The binder covered a patch of helices and loops on the chi subunit of DNA polymerase III from Pseudomonadota, where aromatic, proline and leucine side chains lay among charged and polar ones. All structures and binding outcomes described here came from computation, and none was measured.

Target sequence: MARVQFYHNAENPLALACELAARAYASGRRVAVRVPGPAAARELDQLLWSFEPLLFVPHVMADAPLAARTPVVIGDAARTTRWPHAELLFNLADDIPPDFERFRMLVEIVGQSEAMKIPARARWAHYKQRELPLQAFDAVRREAL

Starting minibinder, 72 residues: HFTPEERADLEQLLARAQGFIDKKKDDDALIFFDRLAKRPKYRSLVDVVGRFIKENVPGLSDEVDAIIEEVR

Predicted starting complex, target first:
Amino acid sequence: MARVQFYHNAENPLALACELAARAYASGRRVAVRVPGPAAARELDQLLWSFEPLLFVPHVMADAPLAARTPVVIGDAARTTRWPHAELLFNLADDIPPDFERFRMLVEIVGQSEAMKIPARARWAHYKQRELPLQAFDAVRREAL
Amino acid sequence: HFTPEERADLEQLLARAQGFIDKKKDDDALIFFDRLAKRPKYRSLVDVVGRFIKENVPGLSDEVDAIIEEVR
């Protein structure tokens, strides 16, 4: 049964995704990151490369030849229909990820704009109607270390 | 042979590769190499870092060579 976590109110959703992916990698977890388009994919790629001088998070695009061997894969929601991973799925796109139940955990990452919040409320209602284990976190309070 | 900036970059790249090698994370080392080889900043360092990985993880030699050929 897939568990769902919502990180809402993120000041920078891609930066939060980078932090969460790095933590997951450090704990030996594989991550699929679902982004809304190619611009977000390029930005996340740059963030993961430059995240920390001492920390390289191995990452490639989901359609790359090495994807199945890579701890973090990035996929554009419109182009990526299958993922090589089944542990963590991070969703930054506006719709319900296809086949998300195959993952142990779905992590929803939602920014502060109404354009992101409105579709996210619909996804929350869907997961709740499905009676999935569901938790919410305020990303700002979490980042106030 | 290398500029001071290139030597500093090389030291960082080799330290990263060594970290994966020490942890026996061969796939992560290969992915690290694939990503650095495609960045223009490191173009002059690709052959040296590739050789380092092949010497320490001979099982990756063919894949490292393929990446080097792809970016030439």

At the start, the binder's second helix made most of the contacts, running from the target's Arg69 and Leu66 past Pro58 and Phe56 to Trp49. Its first and fourth helices and a loop supplied the rest. Each step was made on the template, meaning the best design up to that point, and was compared with it.

Step 1 put histidine in place of Asp28 and glutamine in place of Ile31, and the design ranked far worse. In the template, these second-helix residues both lay against the target's Pro58, with Asp28 also hydrogen bonding to the target's Tyr25 and Ile31 touching its Thr70. The variant could not be placed reliably on the target. Losing either the hydrogen bond or the nonpolar packing might have been responsible.

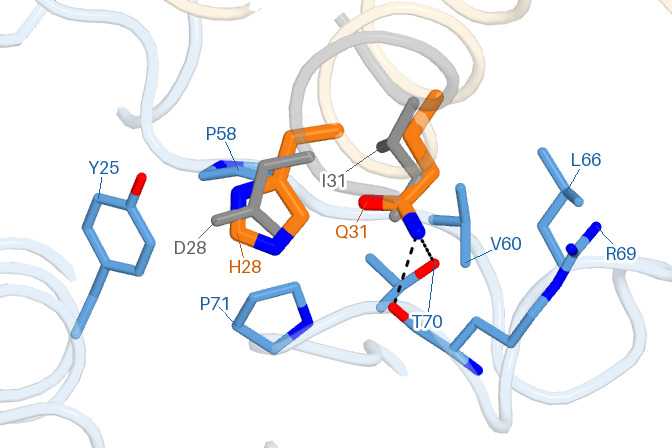
Histidine in place of Asp28 and glutamine in place of Ile31, with old side chains gray, new ones orange and target residues, including Tyr25, Pro58 and Thr70, blue. Throughout, dashed lines are the polar contacts of just the one model drawn; the discussion ignores those that don't recur across predictions.

With lysine in place of Arg35, step 2 scored about level with the template. Lysine preserved the second helix's salt bridge to the target's Asp45 and its packing against Trp49 and Phe56, and also reached His59. The binder's Phe32 picked up a contact with Trp49. Either long, positive side chain seemed to serve here, but the added contacts brought no advantage and arginine stayed.

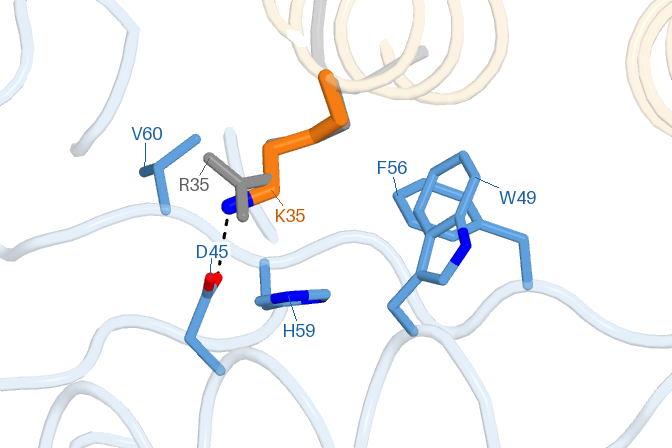
Lysine in place of Arg35, beside the target's Asp45, Trp49, Phe56 and His59.

Step 3 combined valine in place of Asp34 with lysine in place of Glu63, and was far inferior by the score. Asp34 had rested on the target's Leu66, while Glu63, in the fourth helix, had formed a salt bridge with the target's Arg69. No dependable model of the complex emerged. Repulsion between lysine and that arginine was a plausible cause, although the valine could also have contributed.

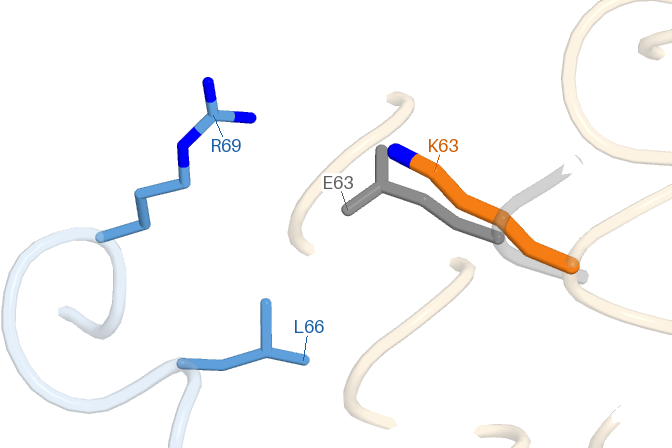
Lysine in place of Glu63, with the target's Leu66 and Arg69.

In step 4, asparagine in place of Ile31 made the modelled interaction much weaker. Isoleucine had packed against the target's Pro58 and Thr70, whereas the variant had no well-defined binding position. A polar amide is costly to bury without hydrogen-bond partners, which suggested that this spot needed a hydrocarbon side chain.

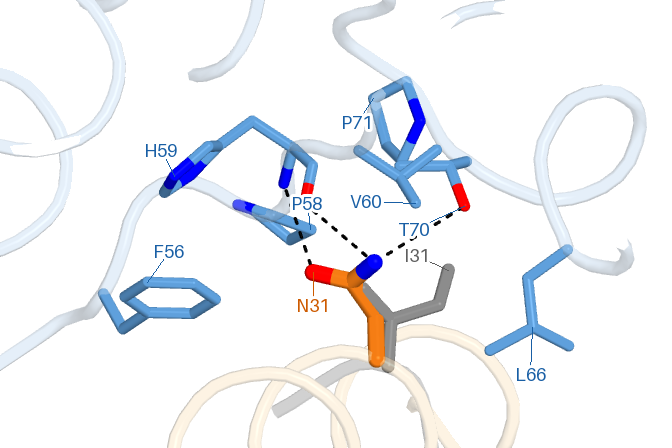
Asparagine in place of Ile31, among the target's Pro58, Val60, Leu66 and Thr70.

Methionine in place of Arg16 and valine in place of Leu30 scored below the template in step 5. From the first helix, Arg16 had hydrogen bonded to the backbone of the target's Pro53 and leaned on Leu54. Methionine, whose side chain cannot donate that bond, lay against the target's Phe56 instead. On the second helix, the shorter valine only grazed the target's Leu66, where leucine had packed. Either loss could have accounted for the drop.

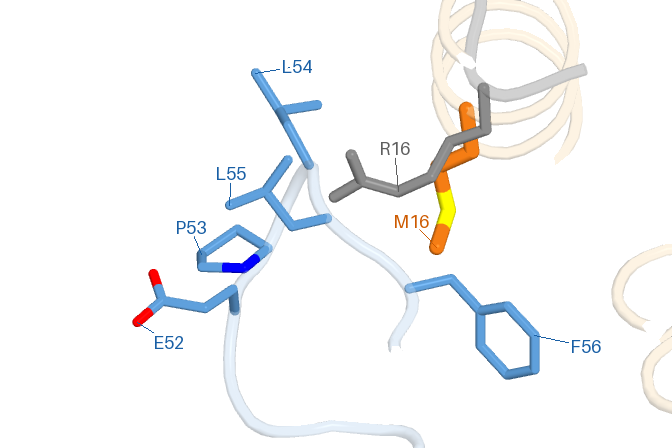
Methionine in place of Arg16, near the target's Pro53, Leu54 and Phe56.

Step 6 introduced leucine in place of both Ile31 and Phe32, and ranked far worse. The old side chains had covered the target's Pro58 and Thr70, and its Phe56, respectively. The new complex was too uncertain for contacts to be read. Both positions remained hydrophobic, so shape apparently mattered at one or both.

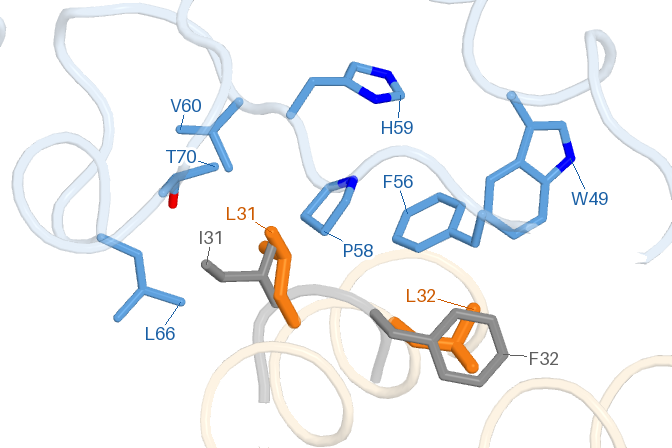
Leucine in place of both Ile31 and Phe32, with the target's Trp49, Phe56, Pro58 and Thr70.

Glutamate in place of Leu36, in step 7, left the design far inferior by the score. Leucine had rested against the target's Trp49 from late in the second helix, and without it the prediction settled on no trustworthy arrangement. A carboxylate probably suited the indole ring poorly, since it would have had to shed water to lie there.

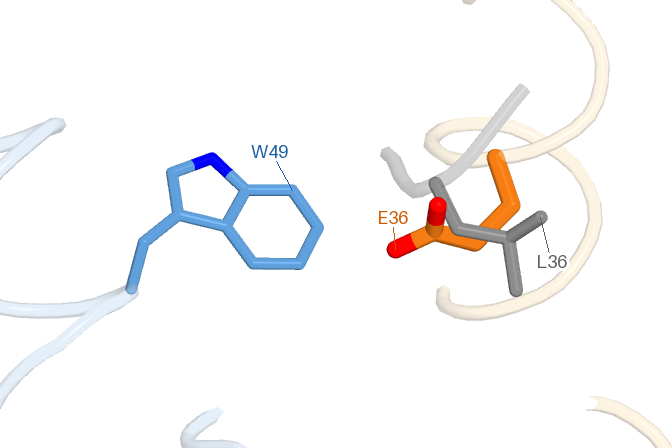
Glutamate in place of Leu36, next to the target's Trp49.

Step 8 paired glutamine in place of Phe32 with tryptophan in place of Tyr42, and scored far below the template. Phe32 had met the target's Phe56, and Tyr42, in a binder loop, had met its Trp49. The variant's placement was unreliable. Glutamine removed an aromatic partner and tryptophan added bulk, but their effects could not be separated.

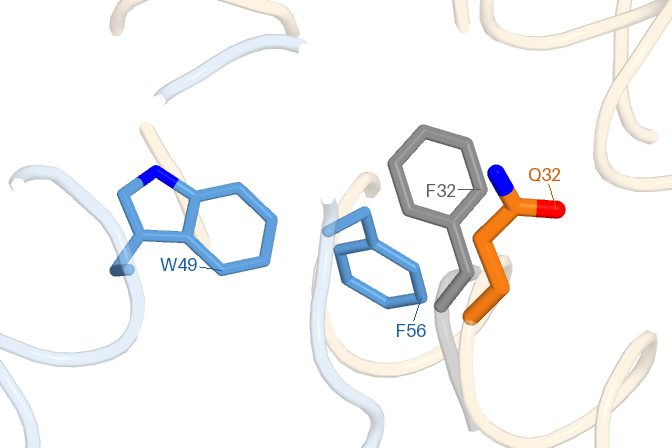
Glutamine in place of Phe32, beside the target's Trp49 and Phe56.

When step 9 put tyrosine in place of Leu36, the modelled interaction got weaker. Tyrosine still packed against the target's Trp49, but the binder's Tyr42 lost its own contact with that ring, perhaps crowded out by the larger neighbour. The penalty was smaller than with glutamate, consistent with a site that preferred an uncharged side chain of moderate size.

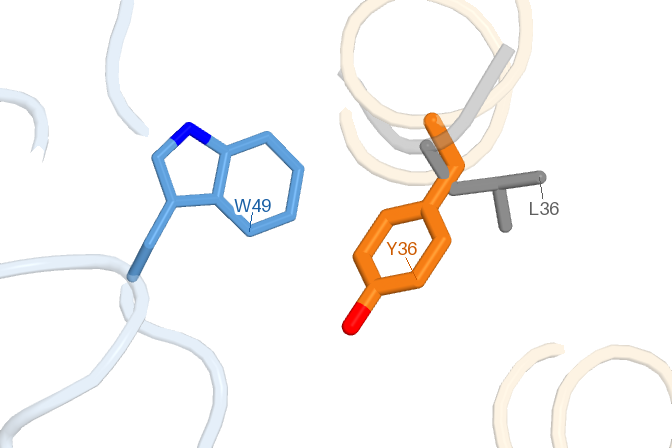
Tyrosine in place of Leu36, with the target's Trp49.

Step 10, with methionine in place of Tyr42 and aspartate in place of Glu63, ranked worse. Methionine made no lasting contact with the target, where tyrosine had lain against Trp49. Aspartate retained the salt bridge to the target's Arg69. The missing aromatic contact was the more visible explanation, though a cost from shortening the acid could not be excluded.

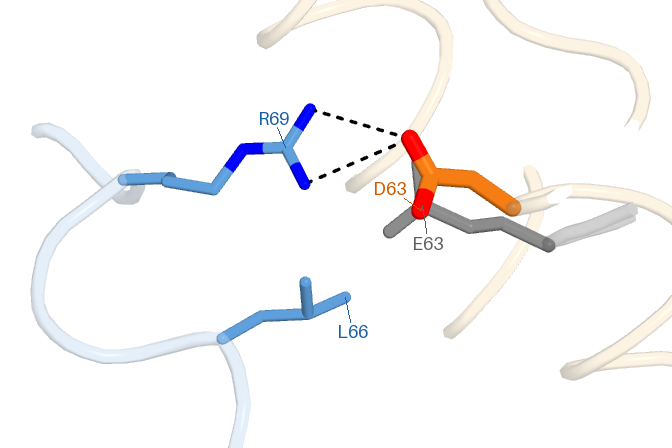
Aspartate in place of Glu63, near the target's Leu66 and Arg69.

In step 11, leucine in place of Ile31 was the sole substitution, and the design scored far below the template. The packing against the target's Pro58 and Thr70 gave way to a complex that could not be modelled with confidence. Leucine has the same atoms as isoleucine but branches one carbon farther from the backbone, so the site appeared sensitive to where the bulk lay. This substitution was enough to produce a fall like that of step 6, leaving the effect of leucine at position 32 unknown.

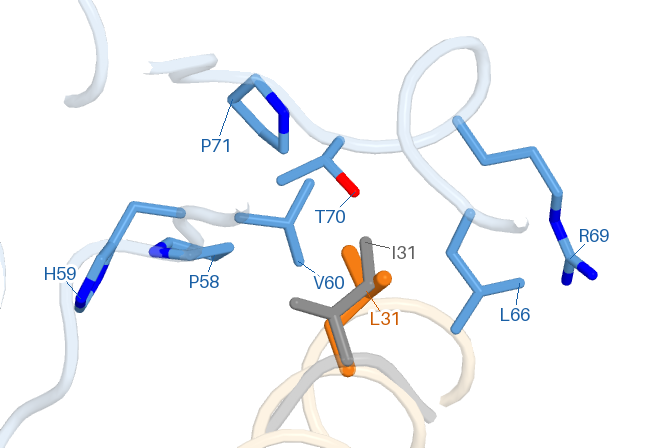
Leucine in place of Ile31, among the target's Pro58, Val60, Leu66 and Thr70.

Tryptophan in place of Phe20 and serine in place of Asp34 made step 12 inferior by the score. On the first helix, tryptophan kept phenylalanine's contacts with the target's Phe56 and Pro58 and added a hydrogen bond to Tyr25. The binder's Arg16 moved its hydrogen bond from the backbone of the target's Pro53 to that of Phe56, and serine scarcely reached the target's Leu66, which aspartate had packed against. The thinner packing or the rearrangement may have outweighed the new bond.

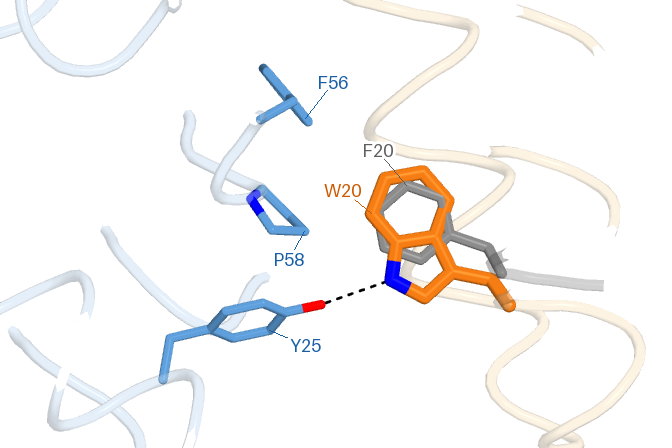
Tryptophan in place of Phe20, with the target's Tyr25, Phe56 and Pro58.

Step 13 put valine in place of Ile31, and the modelled interaction got stronger. Valine held on to the target's Pro58 and Thr70 and also touched Leu66. Like isoleucine, and unlike leucine, asparagine or glutamine, it branches at the first side-chain carbon. Keeping that nonpolar shape with one carbon fewer may have let the helix sit more snugly. This design became the template.

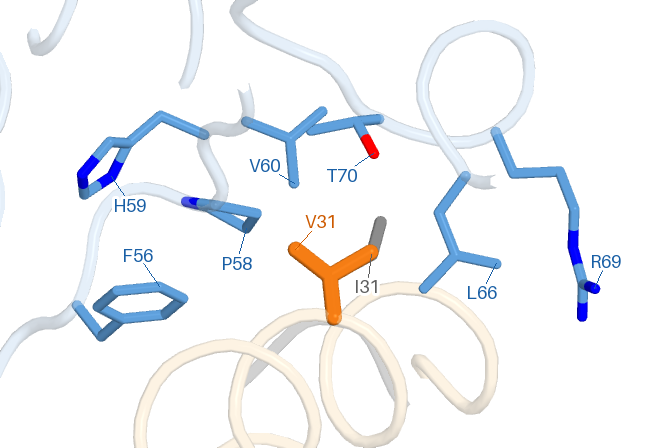
Valine in place of Ile31, among the target's Phe56, Pro58, Leu66 and Thr70.

With isoleucine in place of Phe20 and proline in place of Asp26, step 14 scored above the valine-bearing template. Isoleucine stayed against the target's Phe56 but gave up Pro58, and position 26 had no persistent target contact before or after. Elsewhere, the binder's Leu13 and Phe32 gained contacts with the target's Trp49, and Arg16 gained a hydrogen bond to the backbone of the target's Leu55. The smaller side chain may have let the first helix settle closer, and proline may have steadied the start of the second. Neither was tested alone, and both were carried forward in the template.

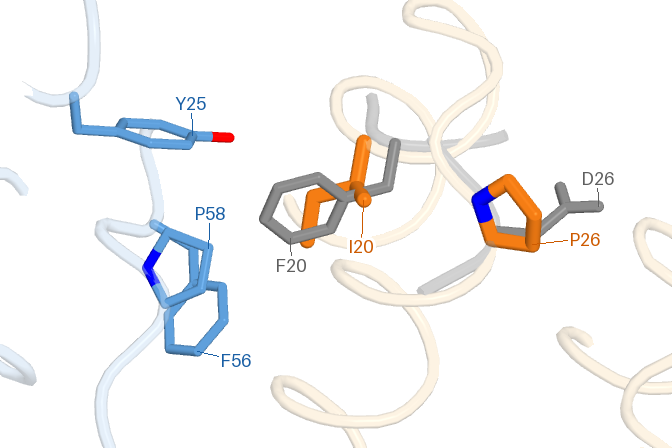
Isoleucine in place of Phe20 and proline in place of Asp26, with the target's Tyr25, Phe56 and Pro58.

Step 15 brought lysine in place of Arg35 and methionine in place of Leu36, and the design ranked worse. Lysine kept arginine's contacts with the target's Asp45, Trp49 and Phe56, and added both packing and a backbone hydrogen bond at His59. Methionine, like leucine, lay on Trp49. However, the binder's Val31 traded the target's Pro58 and Thr70 for Val60, and Asp34 came away from the target's Leu66, suggesting a shift of the helix. Lysine alone had been neutral on the earlier template, so methionine or the combination was the likelier cause.

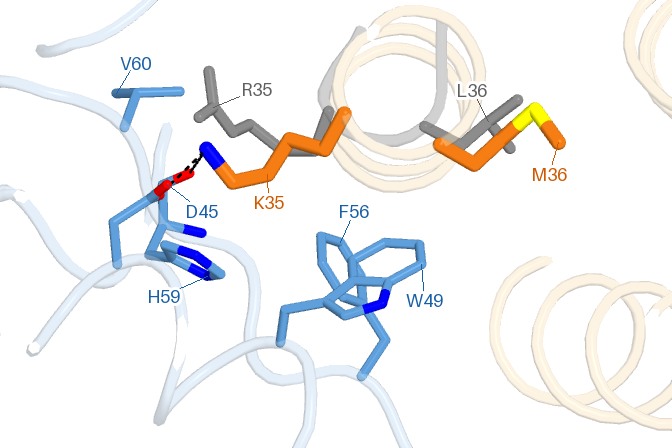
Lysine in place of Arg35 and methionine in place of Leu36, beside the target's Asp45, Trp49, Phe56 and His59.

Phenylalanine in place of Asp27 and lysine in place of Arg39 left the ranking essentially unchanged in step 16. On the second helix, phenylalanine gave up aspartate's salt bridge to the target's Arg69 but still lay against that residue and spread onto Leu66 and Thr70. In the loop, lysine kept the contact with the target's Trp49 but lacked the hydrogen bond that Arg39 made to its Gln46 in this template. New packing may have offset the lost polar bonds, and neither substitution was retained.

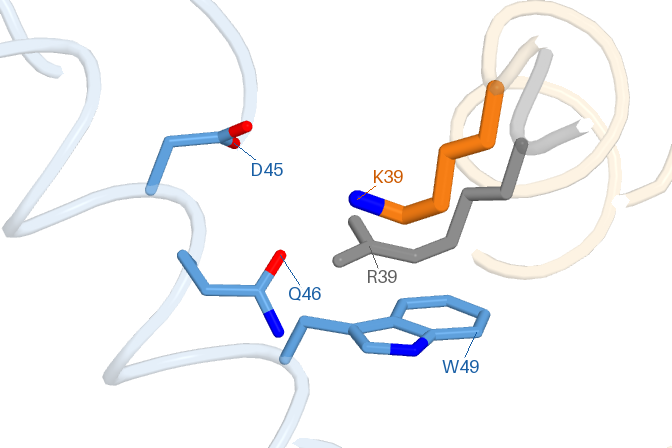
Lysine in place of Arg39, near the target's Asp45, Gln46 and Trp49.

The best design overall came from step 14, with isoleucine in place of Phe20, proline in place of Asp26 and valine in place of Ile31. It ranked far better than the starting design, and its interface was predicted with confidence.

Final sequence: HFTPEERADLEQLLARAQGIIDKKKPDDALVFFDRLAKRPKYRSLVDVVGRFIKENVPGLSDEVDAIIEEVR

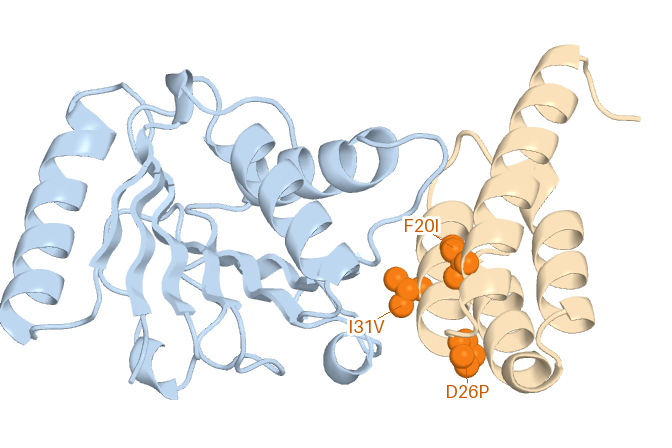
The whole final complex, with the target pale blue, the binder pale orange and the side chains that differ from the start as orange spheres.

The predictions most clearly favored a compact, nonpolar, beta-branched side chain at binder position 31, which in the final design faced the target's Phe56, Pro58, Leu66 and Thr70. Valine ranked best and isoleucine next, while leucine and asparagine were heavily penalized. They also favored hydrophobic cover for the target's Trp49 and Phe56, supplied by the binder's Leu13, Ile20, Phe32, Leu36 and Tyr42. Of these, only position 36 was varied alone, and there leucine ranked above the bulkier tyrosine and far above the charged glutamate. Ile20 and Pro26 were favored as a pair.

Around that core, the favored design kept a long, positive side chain at position 35 for the target's Asp45, an acid at 63 for its Arg69, aspartate at 28 for its Tyr25, and arginine at 16 for the backbone around its Pro53. Designs that reversed the charge at 63, replaced Arg16, Asp28, Phe32 or Tyr42, or shortened the side chains at 30 and 34 beside the target's Leu66 all ranked worse, so those changes looked best avoided, although each was tried only alongside another. Extra hydrogen bonds did not improve the predicted interaction when they came with a loss of existing packing.